# Tuning a minibinder against an IrrE N-terminal-like protein

Target, an IrrE N-terminal-like domain-containing protein from Commensalibacter communis (possibly one domain of it): MYSDRSITDNEHSVVFINKNLYGNAEDIVTALAHELGHIFHPTKSRRDVFNGEAYATINNIKIINEINKTGCYKIGVTAGKKTAVLYSQAYDKMLKTGNILQALKTIGHVYKCYETTNMGISYAEYYHADTSDCKK

Starting binder, 68 residues: MSKLKRVIVVVPSDADPSDLDKIIRLIKEVYDFLKKNNEDIESVKLKIYETDDYIIFELIIRRKRRRR

Here is the predicted structure of the unmutated complex.
């Protein structure tokens, strides 16, 4: 089903988003905005994965906020309903305080503890991260 | 070494026309956003093409060099 990603050009990176996985245009676009965040802030190692996802989430919110300013669209961040609220609150606090490190910590923690993989386990479990700070 | 990044969106060719129109519009909004952001981006191009089974949207992003 997925297209071949073999590429003859040695100087590029490829990020693939398949509509069949997301089901509508808003989901595709918010996923695109998230993946663009990884292009701008690549994850350096598996140890940095939650920080990398936090950067991607910040970029996601930045892009969709600009699109939503047009008044023509109402696009949400790539997240579950509860986690989306927490990400948006952390983003807004970041804008007011200038404290990006706290936003990264907050968003990374939510991603670690409350987002799940396609296999139904938390990202903390998938990456074998310490879950002692993940509540109930 | 690598300053060129590609993001690819793949949509089935048999997608509903109204969904496809909305996808095109929204991808163009992202493209327009990237064109306005010149701090880290030297250029961005949007290519749209078809294969037998898919319509393919390709955002091609060249990042600025950060070395002094």
């Amino acid at each position: 089903m997925y297209s071949d990603r073999s590429i003859t050009d040695n100087e590029h990176s490829v990020v693939f988003i398949n509509k069949n996985l997301y089901g509508n245009a808003e989901d595709i676009v918010t996923a695109l905005a998230h993946e663009l965040g990884h292009i701008f802030h690549p994850t350096k190692s598996r140890r940095d994965v939650f920080n990398g996802e936090a950067y991607a989430t910040i970029n996601n919110i930045k892009i969709i906020n600009e699109i939503n300013k047009t008044g023509c669209y109402k696009i949400g961040v790539t997240a579950g309903k509860k986690t989306a609220v927490l990400y948006s609150q952390a983003y807004d606090k970041m804008l007011k305080t200038g404290n990006i490190l706290q936003a990264l910590k907050t968003i990374g923690h939510v991603y670690k503890c409350y987002e799940t993989t396609n296999m139904g386990i938390s990202y903390a479990e998938y990456y074998h991260a310490d879950t002692s700070d993940c509540k109930k | 070494m690598s300053k060129l990044k590609r993001v690819i969106v793949v949509v089935p060719s048999d997608a509903d026309p109204s969904d496809l129109d909305k996808i095109i519009r929204l991808i163009k909004e992202v493209y327009d956003f990237l064109k306005k952001n010149n701090e880290d981006i030297e250029s961005v191009k949007l290519k749209i093409y078809e294969t037998d089974d898919y319509i393919i949207f390709e955002l091609i992003i060249r990042r600025k060099r950060r070395r002094r």

The site combines a target strand, S13 to N18, with a neighboring, largely hydrophobic helical surface. The binder's first strand pairs with the target strand through backbone hydrogen bonds, while its helix lies against target residues including A25, V29, L32 and I67.

All structures here are predicted, and every binding outcome is computed from them rather than measured. Each round mutates the current lead, initially the starting binder, and is judged against it.

## Round 1

What does R63E, a charge reversal in the binder's third strand, do?

Predicted affinity hardly moves, and the starting binder remains the lead. Arginine hydrogen-bonds to the backbone of target I39 and rests against target F40, whereas glutamate only grazes them. Binder K5 picks up a bond to that backbone and binder I61 reaches target F40, which may compensate.

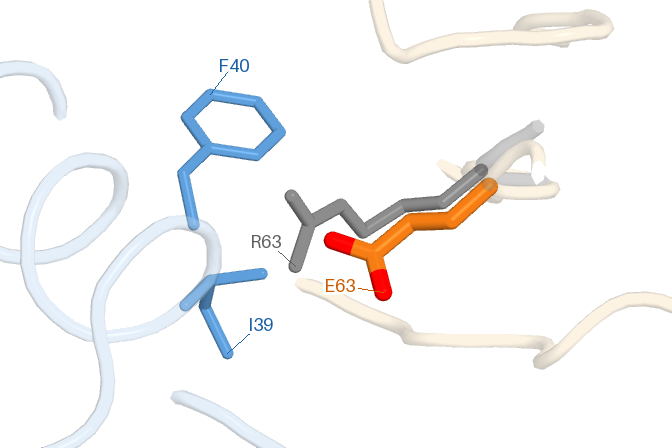
R63E beside target I39 and F40, with the old side chain gray, the new one orange and target residues blue. These views use one predicted model apiece and draw its polar contacts as dashes; some don't hold up in repeat predictions, and the text doesn't count them.

## Round 2

How does K5H, in the binder's first strand, compare?

It ranks higher and becomes the current lead. Like lysine, histidine hydrogen-bonds to target S13 and lies against S13 and I39. Its compact, mostly neutral ring might suit this spot, but the unchanged contacts do not explain the gain.

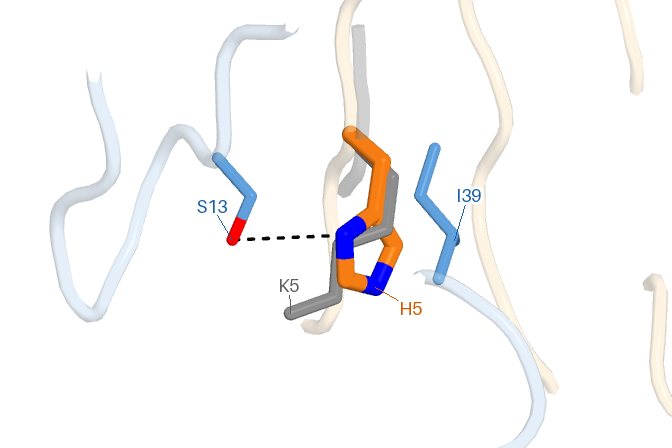
K5H with target S13 and I39.

## Round 3

What follows from the helix mutations L26E, E29L and F33W, together with N38Y in a loop?

Predicted affinity falls sharply, and the variant cannot be placed reliably on the target. In the lead, binder L26 sits among target A25, V29, Y73 and I75, close to target E26. A carboxylate there would plausibly face both burial and repulsion, though any of the four mutations could contribute.

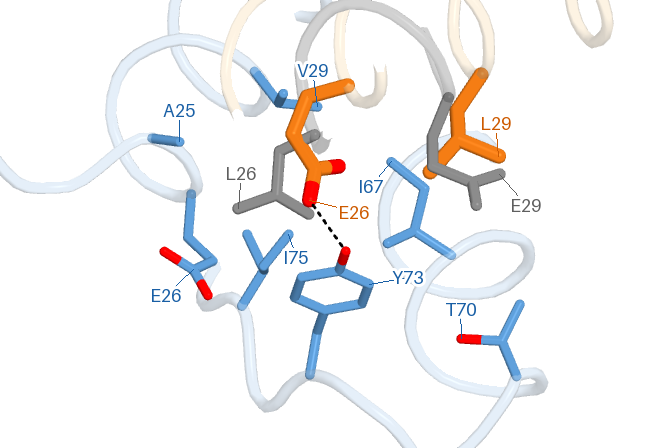
L26E and E29L with target A25, E26, V29, I67, T70, Y73 and I75.

## Round 4

Where does the combination of V9I, E29F, D40Y and R68N rank?

It scores above the current lead, and all four mutations are carried forward. In the first strand, I9 keeps valine's contact with target I17 and adds L32. On the helix, F29 spreads across target E66, I67 and T70, where glutamate met only I67. Loop residue Y40 reaches target F40 and H41, which aspartate did not engage, while position 68 stays out of contact. Broader nonpolar coverage probably helps, but no single mutation can take the credit.

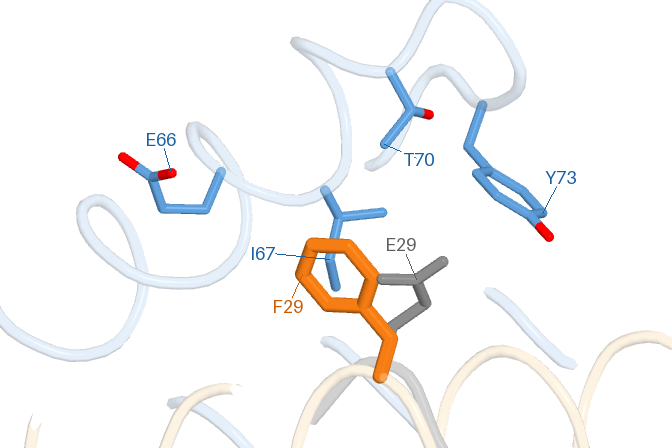
E29F with target E66, I67, T70 and Y73.

## Round 5

What happens with R25W on the binder's helix?

The variant ranks far lower. Arginine only brushes target Y73, whereas tryptophan lies against target I67, T70, C72 and Y73. Meanwhile, binder L26 loses its own contact with Y73. The bulky ring may disturb its neighbor's fit, so added contacts need not mean a better interface.

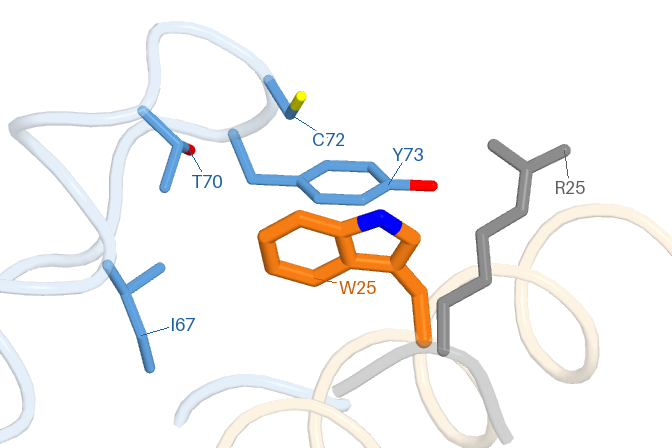
R25W with target I67, T70, C72 and Y73.

## Round 6

How do A15K, L26F, V30I and Y40R fare together?

They score well below the current lead. On the helix, F26 keeps leucine's partners and adds target E26, while I30 adds target V29 to L32. R40 hydrogen-bonds to target H41 but leaves F40, and loop position 15 remains peripheral. Binder V7 loses target L32, and binder F29 loses T70. Enlarging two helix residues may crowd the interface, though neither is tested alone here.

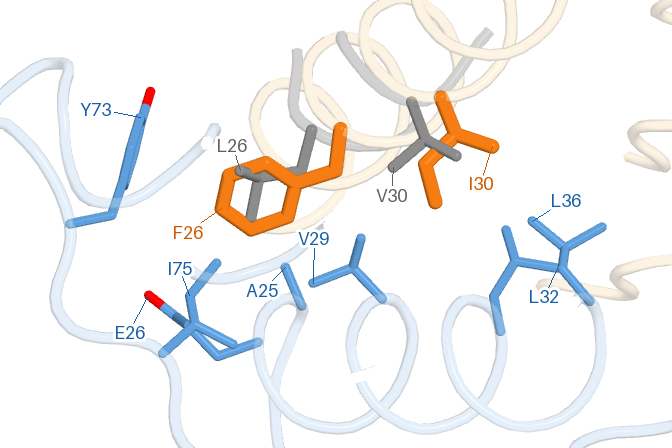
L26F and V30I with target A25, E26, V29, L32, L36, Y73 and I75.

## Round 7

What is the effect of F33M, further along the helix?

The ranking is essentially unchanged, so the lead stays. Methionine meets target I63 and E66 just as phenylalanine does. A flexible hydrophobic chain appears to cover this patch about as well as a ring.

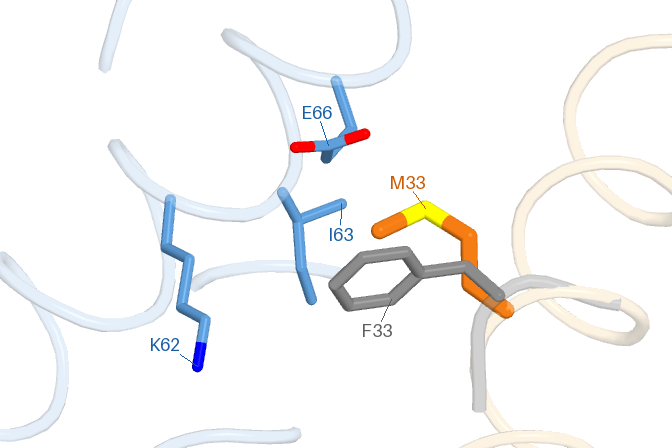
F33M with target K62, I63 and E66.

## Round 8

What comes of combining S2G, H5K, F29L and Y40L?

Predicted affinity falls. K5 keeps target I39 but loses S13, L29 trades target E66 and T70 for Y73, and L40 keeps target F40 without H41. Position 2 has no stable partner either way. Binder I-strand pairing also loosens, as V10 loses its backbone bond to target K19. The smaller reach of the leucines may matter, as may undoing the mutation from round 2.

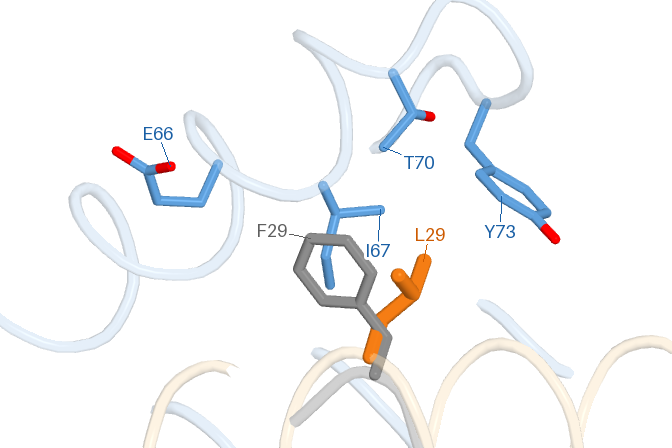
F29L with target E66, I67, T70 and Y73.

## Round 9

How does the binder respond to V10I, D19E and Y54N?

Predicted affinity rises, and this variant becomes the current lead. I10 keeps the backbone bonds to target I17 and K19 but loses valine's contact with F16. On the helix, E19 gives up aspartate's salt bridge to target K19, instead lying against N24 and hydrogen-bonding to the backbone of A25, despite the like charge of target E26 nearby. Position 54 stays off the interface, and binder K3 gains a bond to the backbone of target N10. Glutamate's longer reach may help, but the gain belongs to the set.

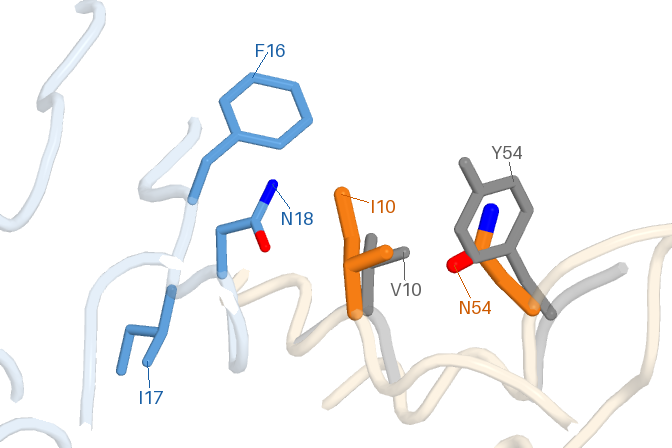
V10I and Y54N with target F16, I17 and N18.

## Round 10

What do I9Y, E19D and L59V do in combination?

The variant scores far below the lead, with no dependable binding position. In the lead, binder I9 and third-strand L59 both meet target L32, and E19 bonds to the backbone of target A25. A large polar ring and a shortened side chain could upset the fit around L32, but without a trustworthy structure this is conjecture.

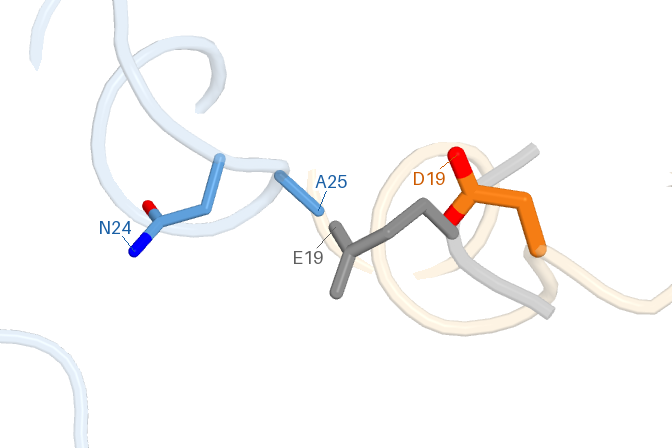
E19D near target N24 and A25, with the variant overlaid on the earlier design's pose.

## Round 11

How does the set R6Y, V11I and Y40R compare?

It ranks about level and is not adopted. Y6 preserves the backbone bonds to target S13 and V15 and adds contact with V14, while I11 meets target K19 as valine does. R40 retains target F40 but loses H41. Backbone pairing can evidently survive a very different side chain. Y40R also appears in round 6, so it seems unlikely to explain that drop alone.

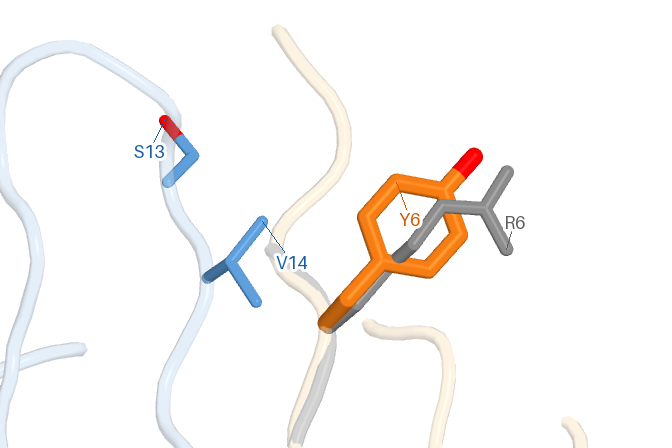
R6Y with target S13 and V14.

## Round 12

What does adding a hydroxyl through F33Y do?

Predicted affinity holds steady, and the lead keeps phenylalanine. Tyrosine stays against target I63 and E66, loses K62 and forms no new hydrogen bond. As with methionine, covering I63 and E66 seems sufficient.

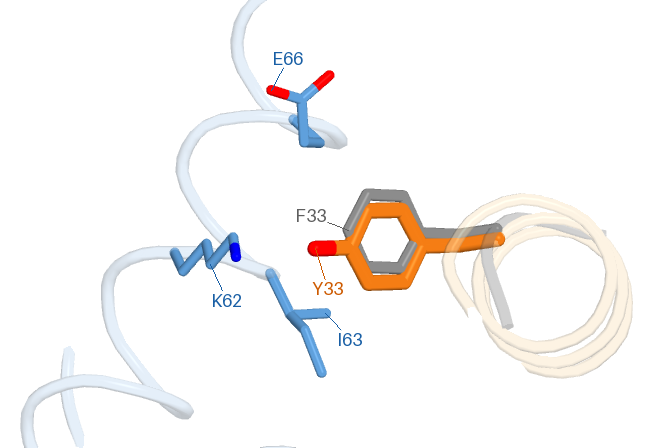
F33Y with target K62, I63 and E66.

## Round 13

How does L26V, on the helix, turn out?

Predicted affinity drops steeply, and the binder shifts on the target. Valine keeps target A25 and V29 and picks up I28, but loses I67, Y73 and I75. Binder V7 also loses target L32. This lone mutation suggests that leucine's reach across the hydrophobic pocket helps hold the binder in place.

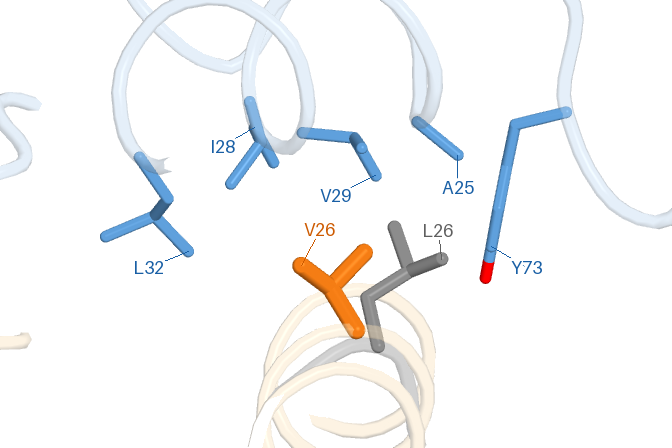
L26V with target A25, I28, V29, L32 and Y73, the old binder overlaid on the new pose.

## Round 14

Where do I8F, K36L and R62L leave the design?

It scores about the same, and the lead is retained. In the first strand, F8 reproduces isoleucine's contacts with target V14 and F16 and its backbone bonds to V15 and I17. Binder positions 36 and 62 have no lasting target contact before or after. Binder K3 loses its hydrogen bonds to target N10 and S13 at no evident cost.

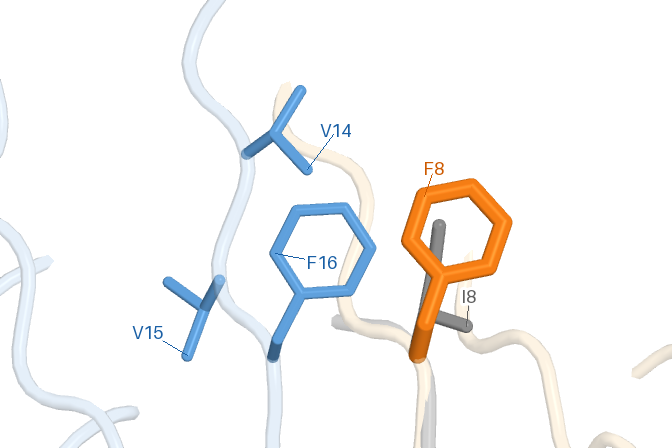
I8F with target V14, V15 and F16.

## Round 15

What is the result of K3N, L26F and K45E?

This variant ranks lower than the current lead. N3 lacks lysine's bonds to target N10 and S13, and second-strand position 45 stays out of contact. F26 again keeps leucine's partners and adds target E26. Since round 14 tolerates losing the K3 bonds, an awkward fit of the ring is a reasonable but unproven explanation.

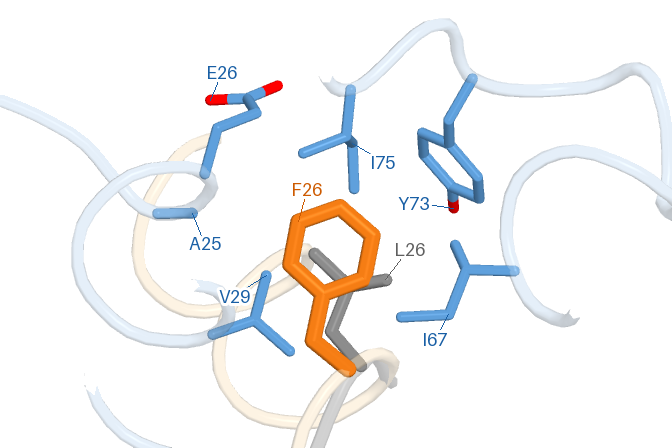
L26F with target A25, E26, V29, I67, Y73 and I75.

## Round 16

What does S18V, near the start of the helix, change?

The ranking barely changes, and the mutation is not kept. Neither serine nor valine consistently touches the target, so the added hydrophobic surface has no partner. Binder K3 again loses its hydrogen bonds, further suggesting that they are dispensable.

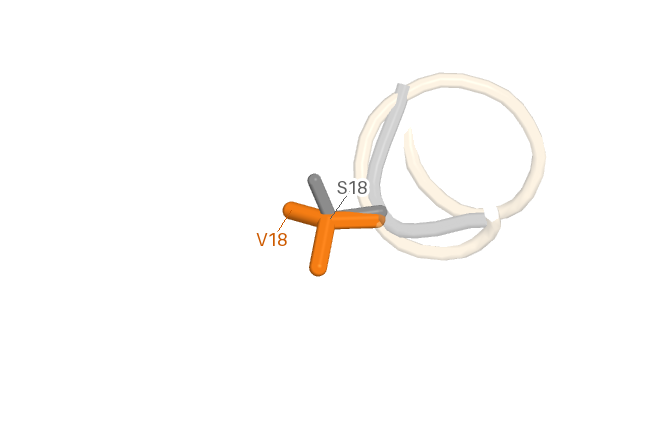
S18V, with no target residue close enough to draw.

## Round 17

How do K3Q, E19D, F29L and V30A perform as a group?

They rank far below the lead. Q3 only skims target E11, and the shorter D19 loses target N24 and the bond to A25. L29 exchanges target E66 and T70 for Y73, while A30 scarcely reaches target L32. Binder L26 also loses target I67. Shrinking several helix residues probably loosens the fit, though their separate shares are unknown.

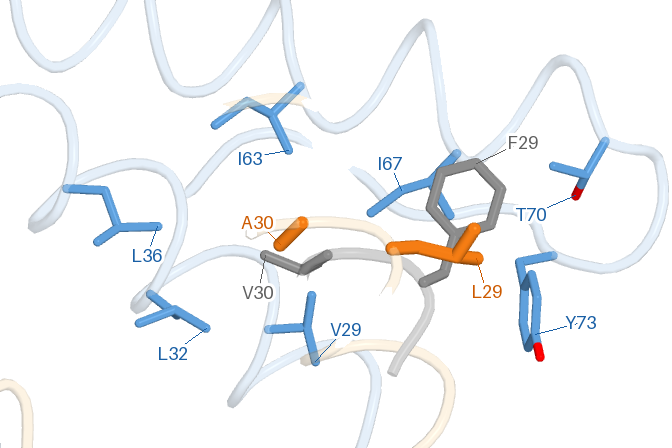
F29L and V30A with target V29, L32, L36, I63, I67, T70 and Y73.

## Round 18

What happens when K3G and L4W accompany V30A?

Predicted affinity falls a long way. G3 loses lysine's hydrogen bonds, and W4, like the leucine it replaces, makes only glancing contact. A30 again nearly lets go of target L32. V30A is common to this round and the previous one, which points toward an underfilled hydrophobic spot, although position 3 changes in both as well.

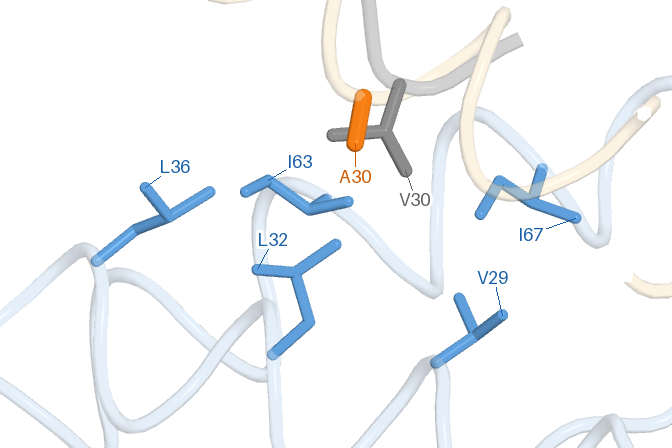
V30A with target V29, L32, L36, I63 and I67.

## Round 19

How does the combination of I8W, L26M and Y40S rank?

It scores far below the current lead. W8 preserves the strand pairing and the contacts with target V14 and F16. M26 gains target E26 but loses I67, while S40 loses target H41 and hardly reaches F40. Binder V7 also parts from target L32. Poorer filling at positions 26 and 40 is plausible, but the tryptophan cannot be cleared.

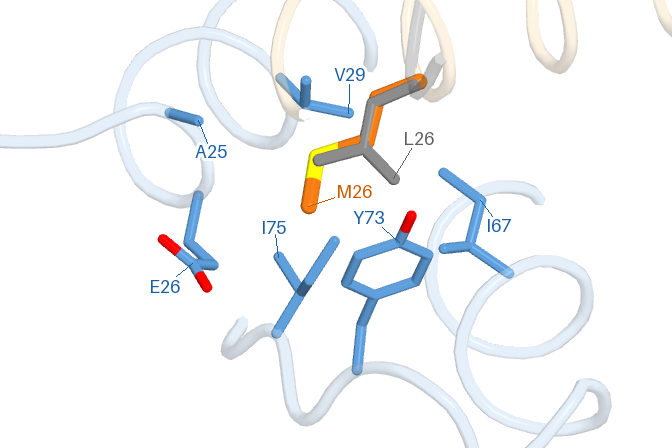
L26M with target A25, E26, V29, I67, Y73 and I75.

## What this target wants

The best design is the lead from round 9, which ranks far above the start and has a confidently predicted interface. It carries K5H, V9I, V10I, D19E, E29F, D40Y, Y54N and R68N.

Its sequence is: MSKLHRVIIIVPSDADPSELDKIIRLIKFVYDFLKKNNEYIESVKLKIYETDDNIIFELIIRRKRRRN

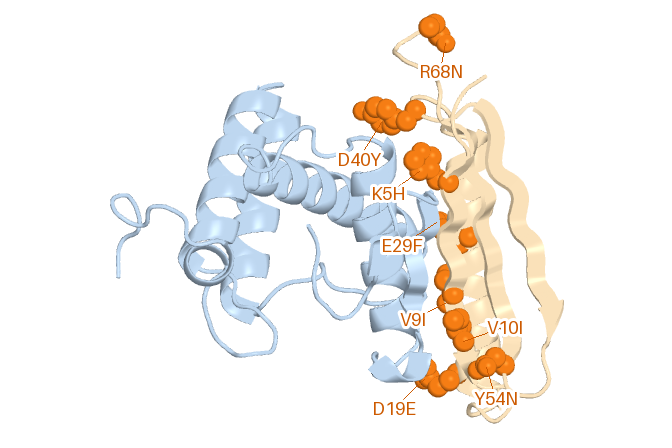
The final complex, with the target pale blue, the binder pale orange and side chains that differ from the start shown as orange spheres.

The predictions favor a binder strand whose positions 6, 8 and 10 pair with the target backbone from S13 to K19. Side chains can vary at 6 and 8, while aliphatic residues at binder 7, 9 and 59 gather around target L32. Histidine is preferred to lysine at binder position 5.

On the binder's helix, the clearest preference is leucine at 26, reaching target A25, V29, I67, Y73 and I75. Valine alone does much worse, and every combination replacing this leucine also ranks lower. Evidence from combined mutations favors valine at 30 against target L32, phenylalanine at 29 across target E66, I67 and T70, and glutamate at 19 beside the backbone of target A25. Position 33 accepts phenylalanine, methionine or tyrosine. In the following loop, tyrosine at 40 covers target F40 and H41, though arginine is tolerated in one combination.

The predictions argue against tryptophan at binder position 25 and, less directly, against resizing position 30 or placing a charge at 26. They appear to reward a close hydrophobic fit more than extra bulk or the peripheral hydrogen bonds of binder K3.